The target is the YbaB/EbfC DNA-binding family protein from Glycomyces.

Target sequence: MSDNARRPTPQEIMAEFEQLKAQAEATVRRFQDMDAELGGGVEVHSEDGLLRVKLDANGIVDEIGINEAAMRGRQTLGYAMVALIAQARMEHTQRQAEMARRMIGDKFDIDAIMAQYAPKGGGPRS

Starting binder: NSEELDRAQAKVMKEITDEADDIVREAAASVSGGLARILATILRPEFSDFIIRSIRRIIEGARAQ

Every structure here is modelled, and every effect on binding comes from a computed interface score, not from an experiment.

The first round tests D6E/I23M/L39N on the starting binder, which serves as the reference. In this model, the triple mutant appears to leave the binder much worse at binding the target. In the reference, Asp6 forms a salt bridge with the target's Arg7, Ile23 rests against Lys21, and Leu39 sits against Val28 and Phe31. The variant's placement is too uncertain to read new contacts. L39N is a plausible culprit, since it puts a polar side chain against two nonpolar residues, but the round doesn't separate the three. The reference stands.

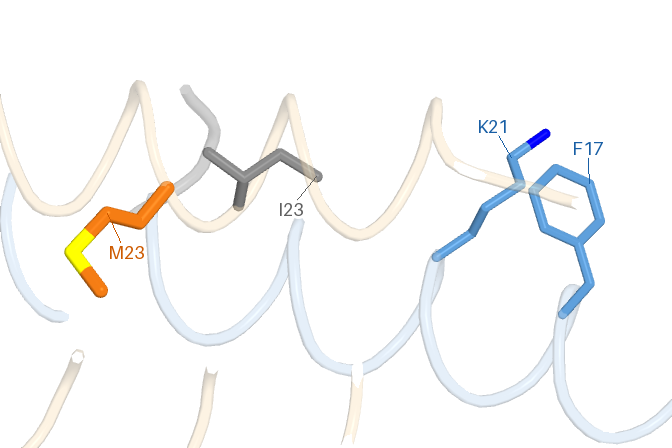
I23M in close-up, old side chain gray and new one orange, with the target's Phe17 and Lys21 in blue. In every panel, a dashed line is a polar contact in that particular model; the discussion ignores those that don't recur across predictions.

The next round is D6Q/R37K/A64N. The binder bearing these mutations is predicted to stick to the target about as well as the reference. Gln6 loses the salt bridge to the target's Arg7, Lys37 loses Arg37's contact with Tyr117, and Asn64 only grazes Arg6. The binder's Gln9 also gives up its hydrogen bond to Arg7. In return, Ser2 hydrogen-bonds to Arg7 and Gln65 leans on it, which may offset the losses. The reference is unchanged.

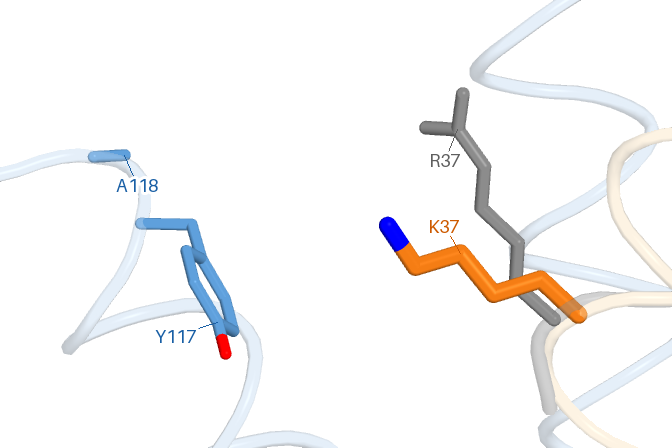
R37K in close-up, with the target's Tyr117 and Ala118.

A8E/E15R/R37I follows. The triple variant of this binder is predicted to be about the same as the reference in binding. Ala8 sits against the target's Pro10, while Glu8 makes only slight contact there. Residue 15 grazes Met14 as either Glu or Arg, and Ile37 keeps Arg37's contact with Tyr117. With so little of the interface altered, a flat result is unsurprising. The mutations aren't carried forward.

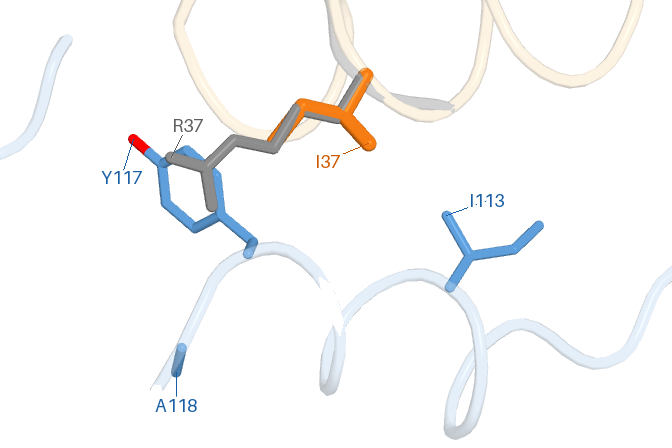
R37I in close-up, with the target's Ile113, Tyr117 and Ala118.

Another round combines E19Q/A27E/R37K. Carrying them, the binder forms an interaction with the target that is predicted to be much weaker than that of the reference. Glu19 normally pairs with the target's Lys21 and lies against Phe17, Ala27 touches Val28, and Arg37 meets Tyr117. No dependable arrangement emerges for the variant, so its own contacts are unknown. A27E may matter most, because it swaps a small nonpolar side chain for a larger, charged one beside Val28. The reference stays.

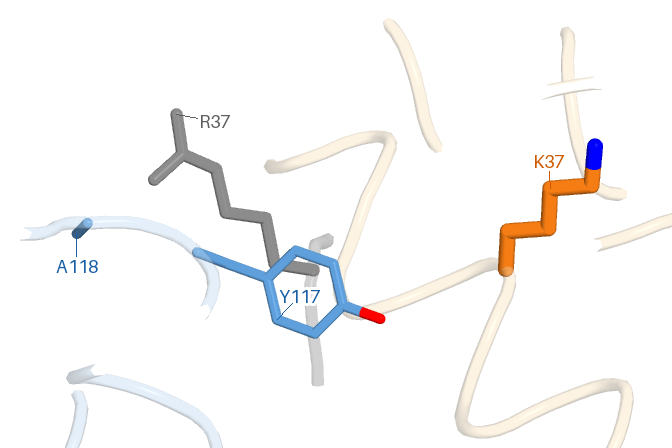
R37K laid onto the earlier design's pose, with the target's Tyr117 and Ala118.

Next comes A27S/L43M/F47Q. Variant A27S/L43M/F47Q is annotated as strongly affinity-lowering, by prediction. In the reference, Ala27 meets the target's Val28, Leu43 meets Ala24, and Phe47 covers Phe17, Leu20 and Ala24. The model can't settle on a position for the variant. F47Q probably hurts, as it replaces an aromatic ring with a polar chain on a largely nonpolar patch, though the other two mutations can't be cleared. Nothing is kept.

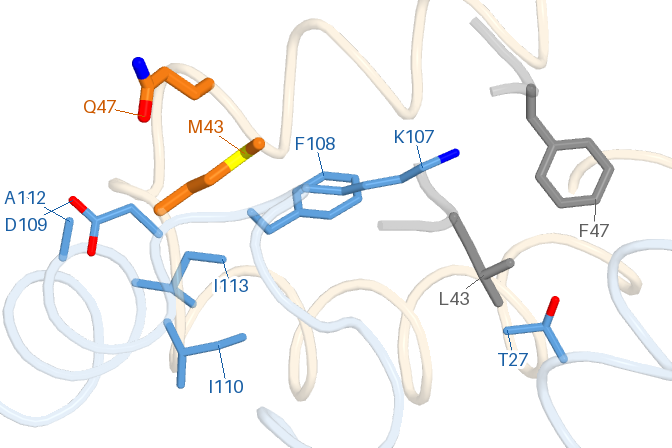
F47Q and L43M laid onto the earlier design's pose, with target residues including Thr27, Phe108, Ile110 and Ile113.

I23W/R37L/F50N is next. In this model, the combination appears to leave the binder worse at binding the target. Trp23 reaches Lys21, Ala24, Glu25 and Val28, where Ile23 touches only Lys21, and Leu37 adds Ile113 and Gln116 to Tyr117. Asn50, however, has none of Phe50's steady contacts with Glu16, Phe17 and Leu20. Losing that aromatic surface may outweigh the gains, although Leu5, Gln9 and Glu19 each lose a contact too. The reference holds.

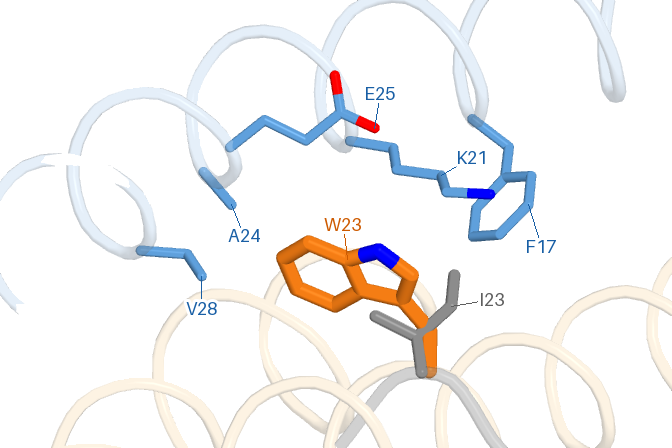
I23W in close-up, with the target's Phe17, Lys21, Ala24, Glu25 and Val28.

The following round is L5R/L35F/F50W. The binder bearing these mutations is predicted to stick to the target much worse than the reference. Leu5 lies against the target's Arg7 and Pro10, Leu35 against Phe31, Asp35 and Gln96, and Phe50 against Glu16, Phe17 and Leu20. The variant's pose isn't trustworthy enough to compare. One possibility is that Phe35 is too bulky for the spot Leu35 occupies, but any of the three could be responsible. The reference remains.

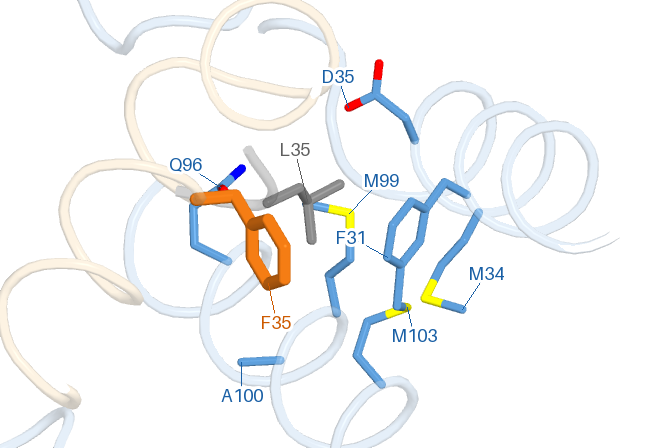
L35F in close-up, with target residues including Phe31, Asp35, Gln96 and Met103.

A8Q/Q9E/R37W is tried next. The triple variant of this binder is predicted to be a stronger binder than the reference. Gln8 makes only light contact with the target's Pro10. Glu9 exchanges Gln9's hydrogen bonds, to Arg7 and to the backbone of Pro8, for a salt bridge with Arg7, and still rests on Pro10. Trp37 adds Ile113 and Gln116 to Arg37's contact with Tyr117, and its side chain hydrogen-bonds to the backbone of Ile113. Trp37's larger aromatic surface may drive the gain, but the credit is shared. All three mutations enter the new reference.

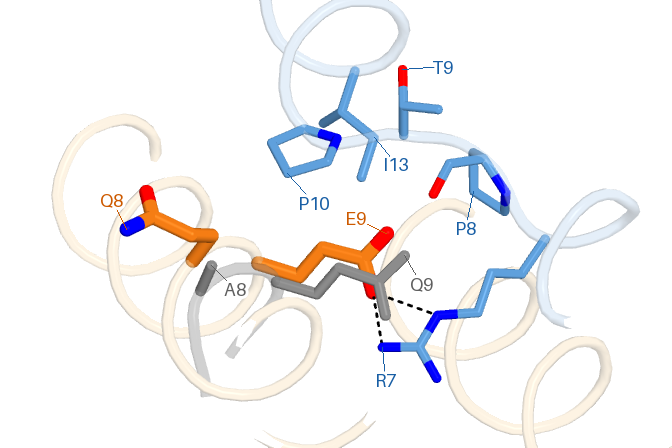
Q9E and A8Q in close-up, with the target's Arg7, Pro8, Thr9, Pro10 and Ile13.

On that background comes S32Y/I42Y/F50V. Carrying these mutations, the binder forms an interaction with the target that is predicted to be much weaker than that of the reference. Ser32 hydrogen-bonds to the target's Asp35 through both backbone and side chain, bonds to Gln96 through its backbone, and nestles against Ala57 and Asn58. Ile42 meets Phe31 and Phe108, and Phe50 meets Glu16, Phe17 and Leu20. The variant has no reliable pose. Tyr32 may simply be too large for a place that suits a small serine, but the round doesn't isolate it. The reference stands.

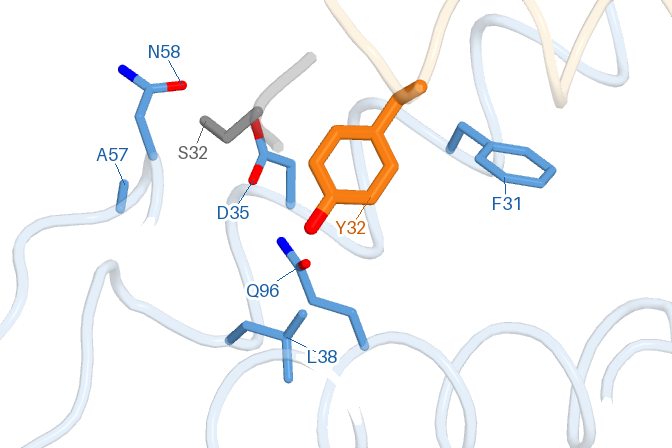
S32Y laid onto the earlier design's pose, with target residues including Phe31, Asp35, Ala57, Asn58 and Gln96.

I42H/F50W/S54V comes next. Variant I42H/F50W/S54V is annotated as strongly affinity-lowering, again by prediction. His42 keeps the target's Phe108 and gains Ile104, but loses Phe31. Trp50 touches the same three residues as Phe50, and Val54 gains Ile13. Elsewhere, Leu5 loses Arg7, while Glu9 and Val12 lose Pro10. Placing a more polar histidine in a nonpolar site may be costly, yet the contacts don't fully explain so large a drop. The mutations are dropped.

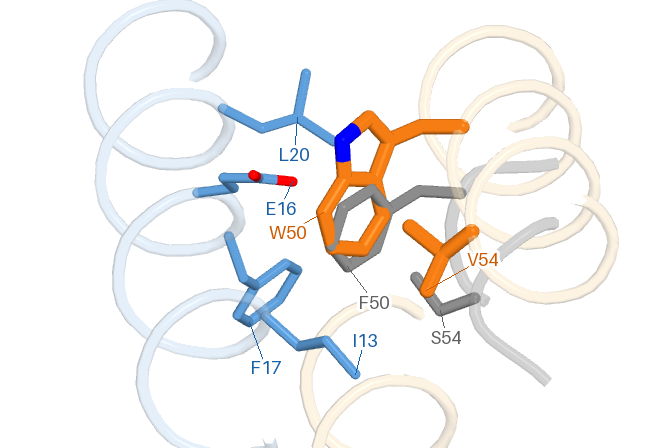
F50W and S54V in close-up, with the target's Ile13, Glu16, Phe17 and Leu20.

Now S2N/I16V/I55D. In this model, the combination appears to leave the binder better at binding the target. Asn2 grazes the target's Arg7 much as Ser2 does. Val16 stays against Phe17 but gives up Ile16's contact with Met14. Residue 55 has no steady target contact as either Ile or Asp. The contacts don't explain the gain, and no single mutation can claim it. All three join the reference, alongside Gln8, Glu9 and Trp37.

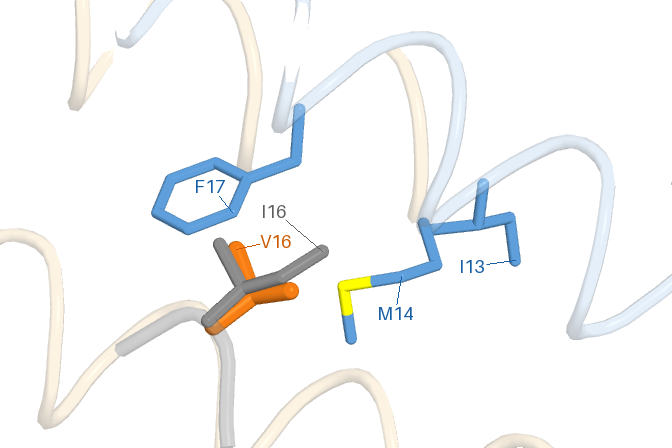
I16V in close-up, with the target's Ile13, Met14 and Phe17.

The next round is S32Y/R57D/I58E. The binder bearing these mutations is predicted to stick to the target much worse than the reference. Ser32 holds its hydrogen bonds to the target's Asp35 and Gln96, Arg57 forms a salt bridge with Glu16 and touches Pro8, and Ile58 lies against Pro8 and Ile13. The variant can't be positioned with confidence. R57D may be a major cause, since it sets a negative charge where the partner is also negative, but all three changes are drastic. The reference is kept.

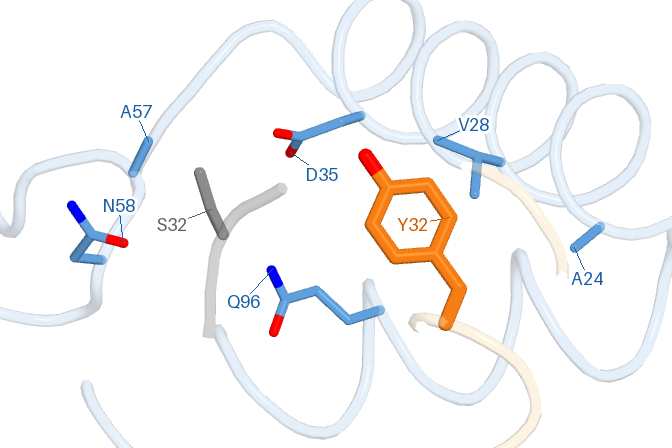
S32Y laid onto the earlier design's pose, with target residues including Val28, Asp35, Ala57, Asn58 and Gln96.

D6G/E19R/W37V follows. The triple variant of this binder is predicted to be a much weaker binder than the reference. Gly6 loses the salt bridge to the target's Arg7, and Val37 loses all of Trp37's steady contacts with Ile113, Gln116 and Tyr117. Arg19 still lies against Phe17 and pairs with Glu18, but now sits near Lys21, which carries the same charge. That repulsion may contribute, though the round can't weigh it against the other losses. Nothing carries over.

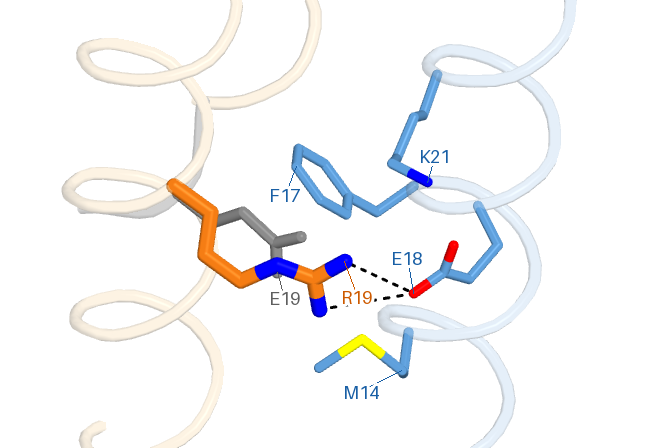
E19R in close-up, with the target's Met14, Phe17, Glu18 and Lys21.

V16K/R57N/Q65E is next. Carrying these mutations, the binder forms an interaction with the target that is predicted to be weaker than that of the reference. Lys16 keeps Val16's contact with the target's Phe17. Asn57 stays on Pro8 but loses the salt bridge to Glu16, which the binder's Arg53 picks up instead. Glu65 loses a faint touch on Arg7, Leu5 loses Arg7 and Pro10, and Glu9 loses Pro10. A charged lysine may suit the nonpolar surface at Phe17 less well than valine, but the cause stays open. The reference stands.

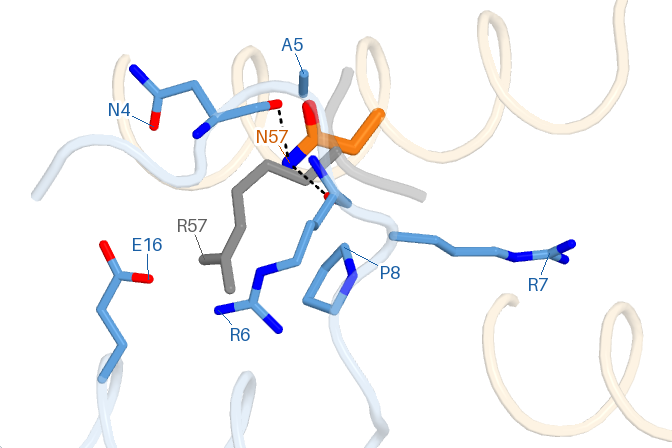
R57N in close-up, with target residues including Arg6, Arg7, Pro8 and Glu16.

Then L5H/V12A/E19L. Variant L5H/V12A/E19L is annotated as roughly affinity-preserving, by prediction. His5 keeps the target's Arg7 but loses Pro10, Ala12 keeps Pro10 but loses Ile13, and Leu19 keeps Phe17 but loses both the contact and the salt bridge with Lys21. Val16 gains Met14. Each new side chain retains part of the old contact, which may be why the prediction barely moves. The reference doesn't change.

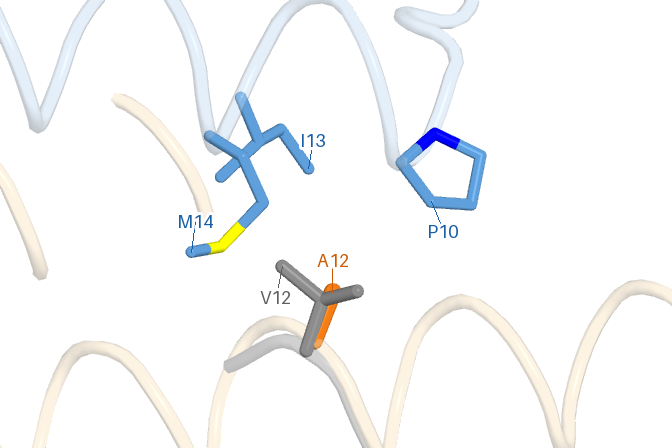
V12A in close-up, with the target's Pro10, Ile13 and Met14.

Another round tests L5A/E9R/L39A. In this model, the combination appears to leave the binder about as good at binding the target as before. Ala5 only brushes Pro10. Arg9 trades a salt bridge for a like charge near the target's Arg7, yet it rests on Arg7 and Pro10, and its side chain hydrogen-bonds to the backbone of Pro8. Ala39 keeps Phe31 and loses Val28, while Val16 gains Met14. Arg9's other contacts may offset the repulsion. The reference stays.

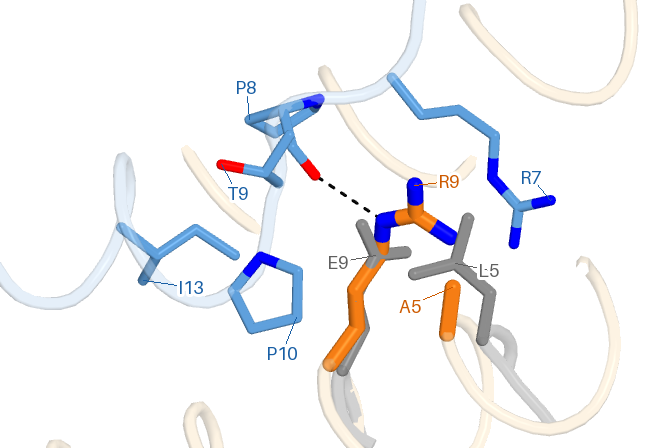
E9R and L5A in close-up, with the target's Arg7, Pro8, Thr9, Pro10 and Ile13.

V31P/L43R/R57T is also tried on this reference. The binder bearing these mutations is predicted to stick to the target much worse than the reference. Val31 lies against the target's Phe31, Gln32 and Asp35, Leu43 against Ala24 and Thr27, and Arg57 pairs with Glu16. The variant yields no pose worth interpreting. L43R may be harmful because it forces a long, charged chain into a site held by leucine, but the three effects can't be separated. The mutations are set aside.

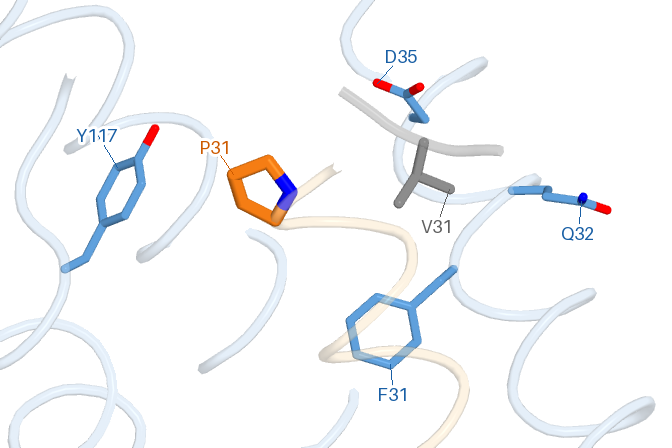
V31P laid onto the earlier design's pose, with the target's Phe31, Gln32, Asp35 and Tyr117.

The best design overall carries S2N/A8Q/Q9E/I16V/R37W/I55D and is predicted to bind much more strongly than the starting binder.

Best binder: NNEELDRQEAKVMKEVTDEADDIVREAAASVSGGLAWILATILRPEFSDFIIRSDRRIIEGARAQ

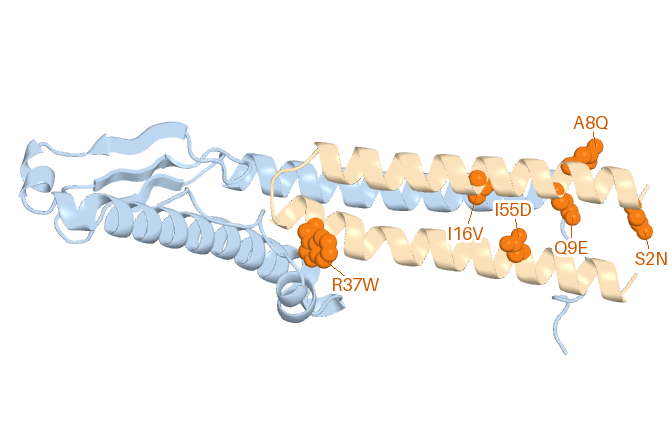
The whole complex, target pale blue and binder pale orange, with the side chains that differ from the start shown as orange spheres.

What the predictions favor is a nonpolar core with charged and polar contacts around it. Leu35, Ile38, Ile42, Leu43, Phe47 and Phe50 line the target's nonpolar groove, from Phe17 and Leu20 to Phe31 and Phe108. Replacements tested at 35, 42, 43, 47 and 50 all fall in losing rounds, so large nonpolar side chains look safest there, with Phe at 47 and 50. At 37, Trp has the broadest contacts of the best design's outer positions, though its gain arrives with two other mutations.

Ser32 is best left small: S32Y appears in two much weaker variants, with different partners each time. Arg57 suits the target's Glu16, and the Asp, Asn and Thr versions all accompany losses. Near Lys21, a positive charge at 19 looks unwise, but Glu19 isn't strictly required, since Leu is tolerated in one combination. Likewise, Asp6 and Glu9 complement Arg7, yet D6Q and E9R each occur in a round with little predicted change.

Positions 5, 12 and 39 tolerate some trimming, as Ala is accepted at each in a neutral round. Polar Asn at 39 and charged Arg at 5 appear only in much weaker variants. Because every round changes three residues at once, these are leads to test one at a time, not settled rules.